User: How can an antibody grip a site where nonpolar side chains and exposed strand backbone lie among charged residues? The target is UPF0125 protein CV_3462 from Chromobacterium violaceum.

Target sequence: MTEKLSVEVAYARPDRQWLVALTLPAGATALDAALASGILEACPELDRTALKLGVFGKAAKPDAALREHDRVEIYRPLLADPKEVRRQRAEAGKRMKKGG

Starting Fv: VH: QVQLVESGGGVVRPGRSLRLSCAASGFEFFMYFMNWVRQAPGKGLEWVAYITPSKKVQYYRDSVKGRFTISRDDSKNTLYLQMNSLRTEDTAVYYCARVRYRLISESLSGELIDVWGLGTTVTVSS VL: DIVMTQSPLSLSVTPGEPASISCRSSQSLVDSFGIINLDWYLQKPGHSPQLLIYLASKRYSGVPDRFSGSGSGTEYTLKISRVEAEDVGVYYCMQNLQVPWTFGQGTKLEIK

Predicted starting complex, target first:
């Protein structure tokens, strides 16, 4: 018996789509799946601190527990501007004021 | 530069408690699955515990279940191991270790333990 | 628990000669997606472990190409094509197919 779940993580943008299979420990959440997919490394436009997630087409809390064969969907935020994200990273070394 | 530094080890008598800390730097700690792995003097590596980024899943080797608690504080970039009811067989160097996932193809994610800490020594003796 | 068995447990090699380390698991490490959940680590004397090979055969960043991994199912091999002095230490295989994650006993490599 394996203690792992077989799940998929999907993400789409106009030029490309990802559908990534992975295994996770039982009890893993939608957030765990999104972070384990490797998609965030490939897609710098995604805000890792504020991911918008769904399961089978419905919005899901990051803490939602997954079941065998679930598909987690990472939503592309409409307010995220890829040009602005790249610009913010170029300026991040200056560490302009953030909350905290 | 990615770094993990453990602390909190020491010499204690059986039945006592210790809390280990692992300070992470050079990466976004909150994104990573984390482990504790130990190594008794002159012996091999032994996995101890595992925690997910969501903190909703913790796994422990059987010999430590009920005695050890893995936890994390993402605001402090710190992994913890609370060790209660220590026994002589818990004597070891304790490493924290980072789990990374990466795309290994367009449709498959792979898991690897790519960064290990420096280790902290726990000695449990009468 | 998945038992990981390494052989040999100790290996003494003349510099420039090849070395081969075997690892056997008590059950297949291949999951339903075809991922081989087998890693190799080196622990140099006085140091923490470092990743060499993941997914049975993929070299981690910075690992020289004289290291190679192979195998599937229950049998795996780490090969060093030409051993160098810096390769001394203890080599471990590890499975992460299921908890508890388990290591082999280790293979100590020394220079003759």
């Amino acid at each position: 018996m394996t203690e792992k779940l077989s799940v998929e993580v999907a993400y789409a943008r106009p030029d490309r789509q990802w559908l990534v299979a992975l295994t996770l420990p039982a009890g893993a959440t939608a957030l765990d799946a999104a972070l384990a997919s490797g998609i965030l490394e490939a897609c710098p436009e995604l805000d890792r601190t504020a991911l918008k997630l769904g399961v089978f087409g419905k919005a899901a809390k990051p803490d939602a527990a997954l079941r065998e064969h679930d598909r987690v969907e990472i939503y592309r935020p409409l307010l995220a501007d890829p040009k602005e994200v790249r610009r913010q990273r170029a300026e991040a070394g200056k560490r302009m004021k953030k909350g905290g | 530069q990615v770094q993990l530094v453990e602390s909190g080890g020491g010499v204690v008598r059986p039945g006592r408690s210790l809390r280990l800390s692992c300070a992470a730097s050079g990466f976004e700690f909150f994104m990573y699955f984390m482990n504790w792995v130990r190594q008794a003097p002159g012996k091999g590596l032994e996995w101890v515990a595992y925690i997910t980024p969501s903190k909703k899943v913790q796994y422990y080797r059987d010999s430590v279940k009920g005695r050890f608690t893995i936890s994390r504080d993402d605001s402090k970039n710190t992994l913890y191991l609370q060790m209660n009811s220590l026994r002589t067989e818990d004597t070891a160097v304790y490493y924290c270790a980072r789990v990374r996932y990466r795309l290994i193809s367009e449709s498959l994610s792979g898991e690897l333990i790519d960064v290990w800490g420096l280790g902290t020594t726990v000695t449990v003796s009468s | 628990d998945i038992v990981m068995t390494q052989s040999p447990l100790s290996l003494s090699v003349t510099p420039g000669e090849p070395a081969s380390i075997s690892c056997r698991s008590s059950q297949s490490l291949v999951d339903s997606f075809g991922i081989i959940n087998l890693d190799w680590y080196l622990q140099k004397p006085g140091h923490s472990p470092q990743l060499l090979i993941y997914l049975a055969s993929k070299r981690y960043s910075g690992v020289p190409d004289r290291f190679s991994g192979s195998g599937s199912g229950t049998e795996y091999t780490l090969k060093i094509s030409r051993v160098e002095a810096e390769d001394v230490g203890v080599y471990y295989c590890m499975q992460n197919l299921q908890v508890p994650w388990t290591f082999g006993q280790g293979t100590k490599l020394e220079i003759k």

Reply: It has to cover the nonpolar surface while giving partners to the polar groups it buries. Every structure and outcome here reflects a computational prediction of the interface rather than an experiment. Numbering runs sequentially along each chain, without an antibody scheme, and each design edits the parent sequence, the best one so far.

User: What do VH V57A and L103R do?

Reply: They are predicted to be harmless but bring no gain, so the parent sequence stays. VH A57 keeps target G27 and loses P25. VH R103 trades target V20 for S37 and sits near the like charge of target R16, apparently at little net cost.

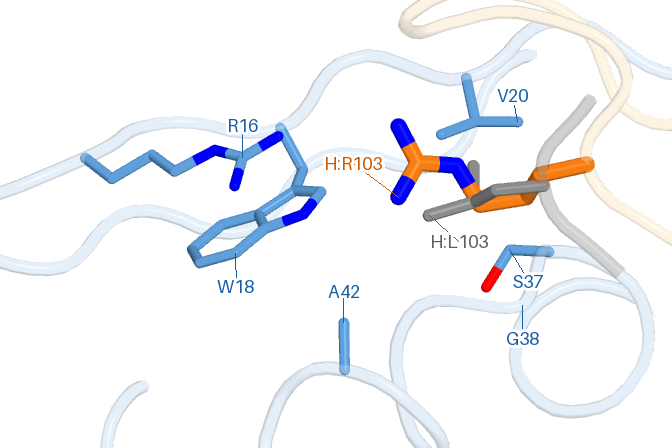
VH L103R is shown with the old side chain gray, the new one orange, and target residues including R16, V20 and G38 blue. Here and below, any dashes link polar atoms that lie close in one sampled model; the text counts only contacts that most of the models share.

User: And VH S54K with L108F?

Reply: Predicted binding is far weaker, and both are dropped. In the parent sequence, VH S54 hydrogen-bonds to target D32 and VH L108 rests against target A21. Lysine may not fit where serine does, but the new complex is too uncertain to show a cause.

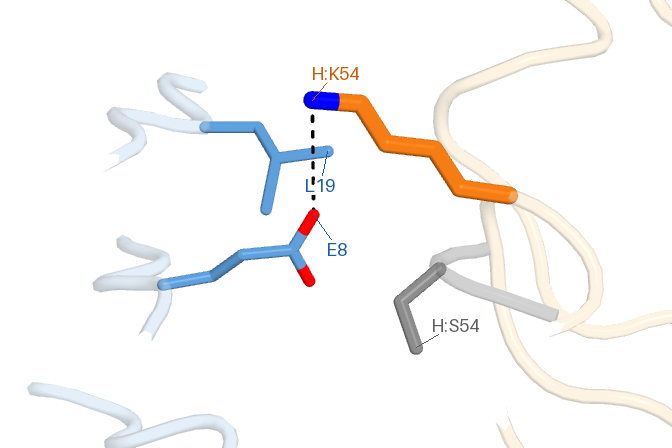
VH S54K appears with target E8 and L19, the old binder overlaid on the new pose.

User: What about VH M31F, E106Y and L108M?

Reply: This design is predicted to weaken binding and is set aside. VH Y106 replaces a salt bridge to target R16 with a hydrogen bond and reaches target W18 and L19. However, VH F31 loses target L40, VH M108 leaves target A21, and the VH E28 salt bridge to target R48 disappears. These losses may outweigh the gains.

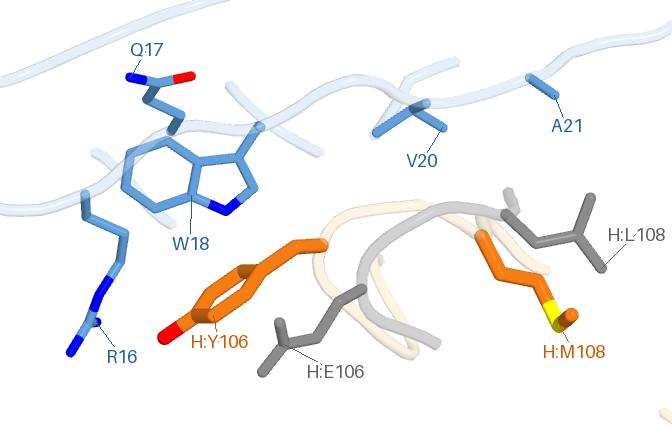
VH E106Y and L108M are drawn with target R16, W18, V20 and A21.

User: How do VH Y101L, L103F and S109M fare?

Reply: They are predicted to be very harmful, so none is kept. The original CDR-H3 residues contact target V20, A21 and A36 through G38. Their replacements cannot be placed reliably, leaving the cause open.

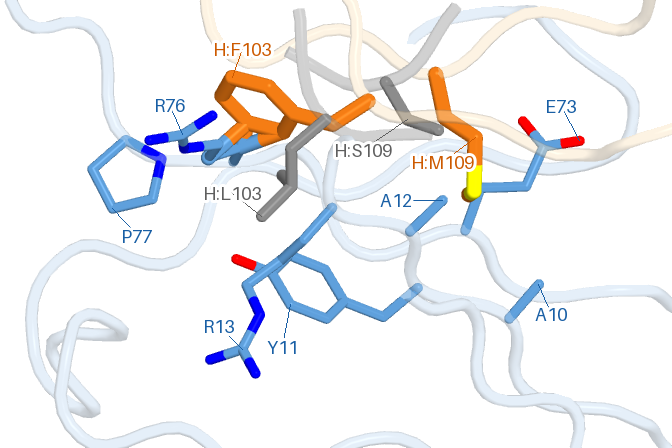
VH S109M and L103F appear with target Y11, R13 and R76, the old binder overlaid on the new pose.

User: What happens with VH V57W and VL L97W?

Reply: The pair is predicted to diminish binding sharply and is discarded. VH V57 lies against target P25 and G27, while VL L97 only grazes target K4. Tryptophan may be too bulky at either position, though no dependable pose confirms this.

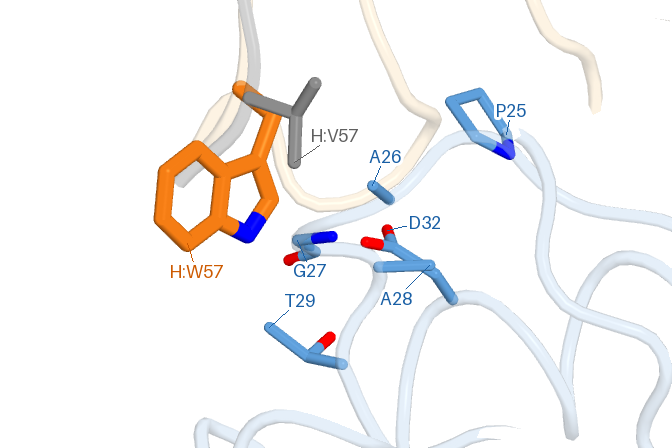
VH V57W is shown with target P25, G27 and T29.

User: And VH R102T with VL D31Q and N96D?

Reply: Predicted binding is about unchanged, and the parent sequence stands. VH position 102 goes from marginal contact to nothing steady. VL Q31 hydrogen-bonds to the target K4 backbone, and VL D96 adds a salt bridge to that lysine. Contacts lost by VH F30 and T52 may offset this.

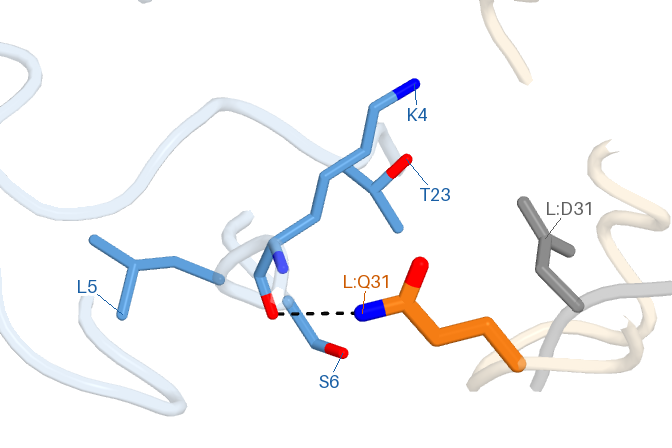
VL D31Q is drawn with target K4, S6 and T23.

User: What of VH P53A and R102P with VL F33H?

Reply: These are predicted to be harmless, without earning a place. VH A53 swaps contact with target L35 for a backbone hydrogen bond to D32, and VH P102 has no lasting contact. VL H33 keeps target A21 but loses S6, L22 and T23, perhaps balanced by new backbone pairing between VH E106 and target L19.

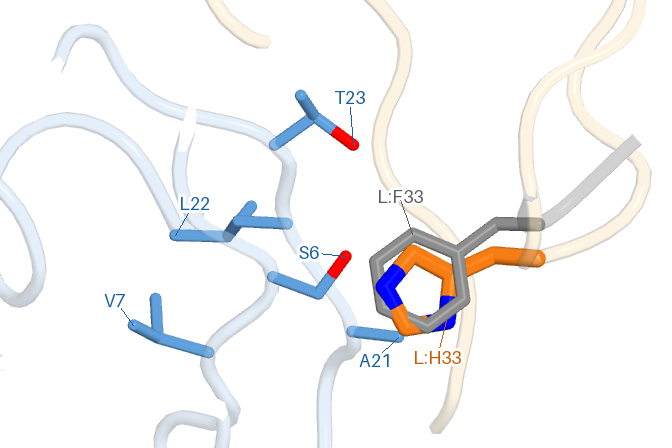
VL F33H appears with target S6, A21, L22 and T23.

User: How about VL F33Y and I35L?

Reply: They are predicted to strengthen binding, and both enter the parent sequence. VL Y33 preserves the ring's contacts with target S6, A21, L22 and T23 and adds a hydrogen bond to the V7 backbone. The new hydroxyl is a plausible reason, since VL position 35 has no steady contact either way, but the edits are not separated.

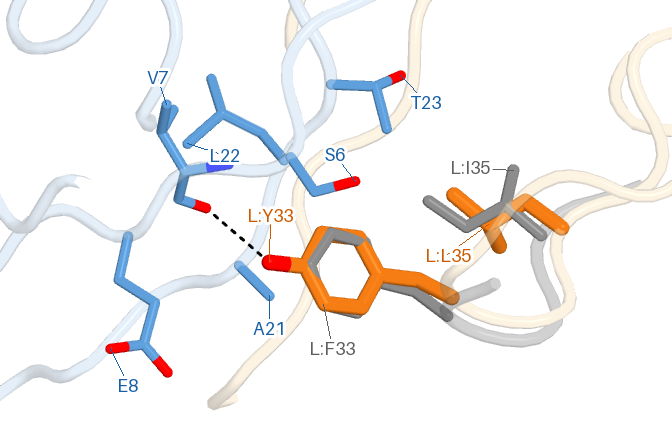
VL F33Y and I35L are shown with target S6, V7 and A21 through T23.

User: What follows from VH T52S and S109L with VL P100S?

Reply: Predicted binding is stronger, and all three carry forward. VH S52 hydrogen-bonds to target D32, which threonine merely touches. VH L109 gives up a hydrogen bond to target A36 but keeps its backbone pairing with A21 and now covers nonpolar V20 and L22. Either could help, despite a lost salt bridge between VH R100 and target E41. VL position 100 makes no steady contact.

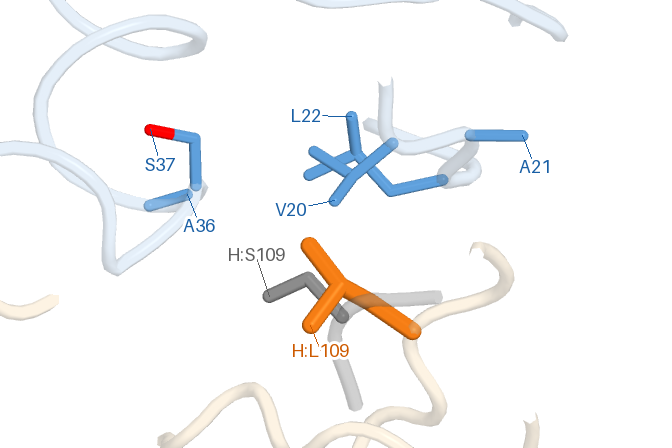
VH S109L is drawn with target V20, A21, L22 and S37.

User: And VH V57A and Y101F with VL S32K?

Reply: The predicted effect is neutral, so the parent sequence holds. VH F101 touches target L22, L24 and A36 just as tyrosine does, suggesting the ring matters more than the hydroxyl. VH A57 retains only target G27, and VL K32 exchanges a hydrogen bond to target S6 for salt bridges with E3 and E68.

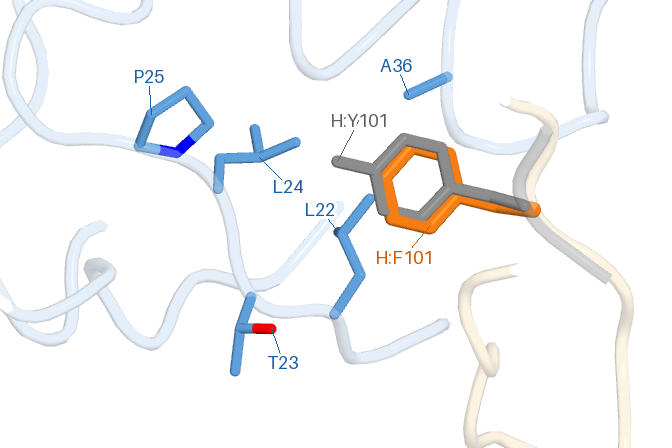
VH Y101F appears with target L22, L24 and A36.

User: What do VH S52K and V57L with VL N96Y give?

Reply: They are predicted to weaken binding greatly and are rejected. In the parent sequence, these positions meet target D32, the loop around G27, and K4, respectively. Larger side chains might crowd those spots, but the new arrangement is unresolved.

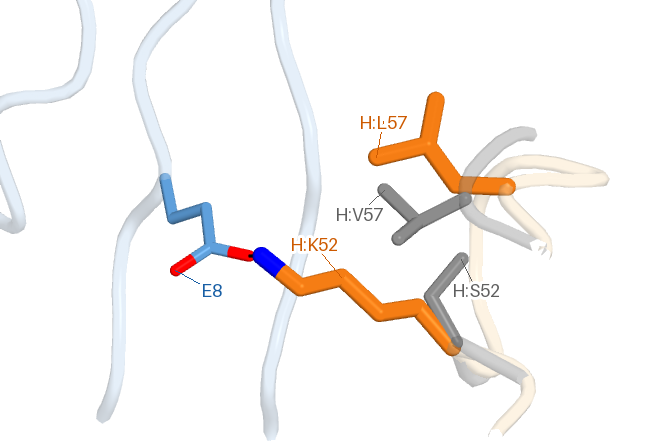
VH V57L and S52K appear with target E8, the old binder overlaid on the new pose.

User: What about VH L109I with VL Y33F and N96S?

Reply: Predicted binding is much the same, and none is adopted. VH I109 still covers target V20 and L22, and VL S96 keeps the backbone hydrogen bond to target K4. VL F33 loses the bond to target V7, so that bond seems dispensable here, though new VH contacts with the target's C-terminal tail may compensate.

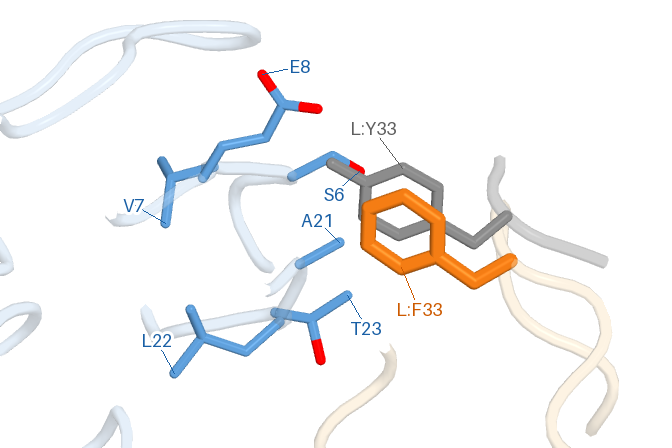
VL Y33F is shown with target S6, V7 and A21.

User: How do VH M31K and V57A with VL W101K fare?

Reply: Together they are predicted to boost binding and join the parent sequence. VH K31 loses methionine's contact with target L35 but forms a salt bridge with E41, a plausible gain. VH A57 again keeps only target G27, as in two neutral designs. VL position 101 has no steady contact before or after, yet could act indirectly, since VL V99 now meets target K4 and P25.

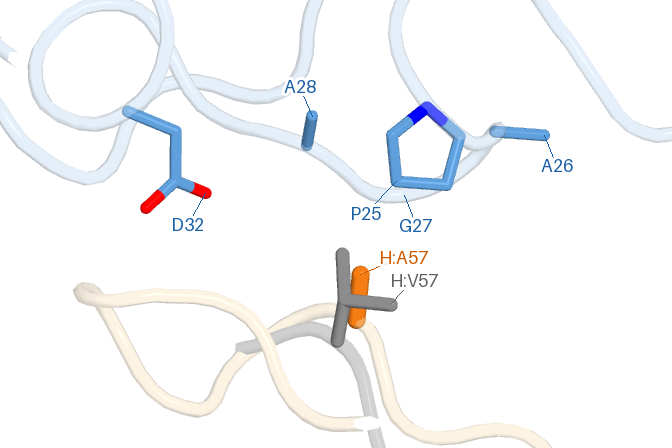
VH V57A is drawn with target P25, G27 and A28.

User: And VH F33Y and S54Y with VL V99W?

Reply: This combination is predicted to be harmful and is not kept. VH Y54 gains packing but loses serine's side-chain hydrogen bond to target D32, and VH Y33 also loses contact with that aspartate. VL W99 trades target K4 for T2. A looser hold on target D32 may explain the decline.

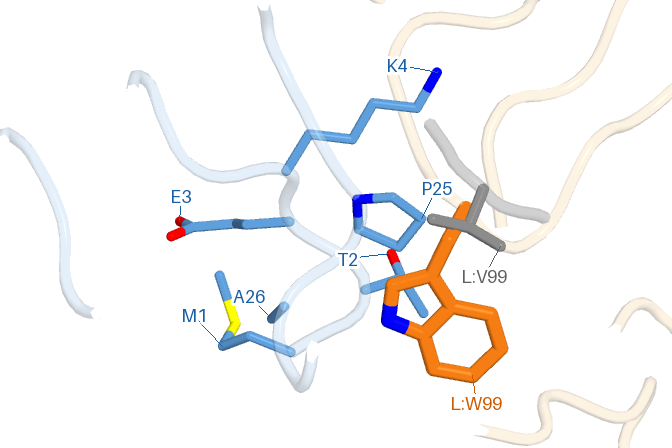
VL V99W appears with target T2, K4 and P25.

User: Which design is best overall, and what does this target want?

Reply: The best carries VH M31K, T52S, V57A and S109L with VL F33Y, I35L, P100S and W101K. Its predicted binding is far stronger than at the start, and its interface is modelled with confidence.

Final Fv: VH: QVQLVESGGGVVRPGRSLRLSCAASGFEFFKYFMNWVRQAPGKGLEWVAYISPSKKAQYYRDSVKGRFTISRDDSKNTLYLQMNSLRTEDTAVYYCARVRYRLISESLLGELIDVWGLGTTVTVSS VL: DIVMTQSPLSLSVTPGEPASISCRSSQSLVDSYGLINLDWYLQKPGHSPQLLIYLASKRYSGVPDRFSGSGSGTEYTLKISRVEAEDVGVYYCMQNLQVSKTFGQGTKLEIK

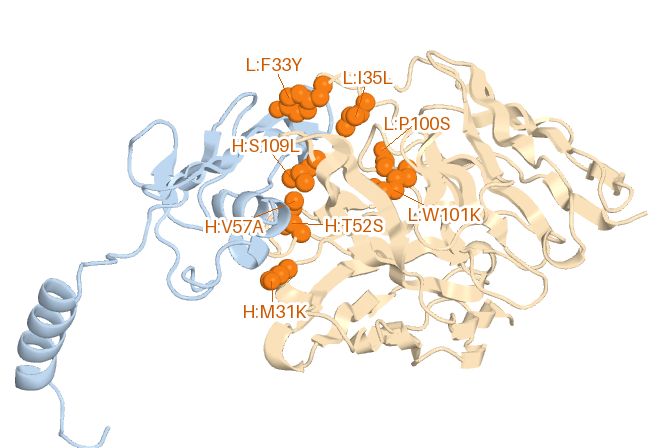
The whole final complex shows the target in pale blue, the binder in pale orange, and side chains that differ from the start as orange spheres.

Along the target strand from V20 to P25, the predictions favor backbone pairing from VH S107 and L109 to target A21, surrounded by nonpolar cover. That means leucine or isoleucine at VH 109 and aromatic rings at VH 33, VH 101 and VL 33. They also favor small hydrogen-bond donors at VH 52 and 54 for target D32, and opposite charges around the site, with VH K31 facing target E41 and VH E111 facing target K4.

Alanine or valine suits VH 57. Every design with a larger side chain at VH 52, 54 or 57 has weaker predicted binding, so bulk there looks best avoided, although each of those designs carries other edits too.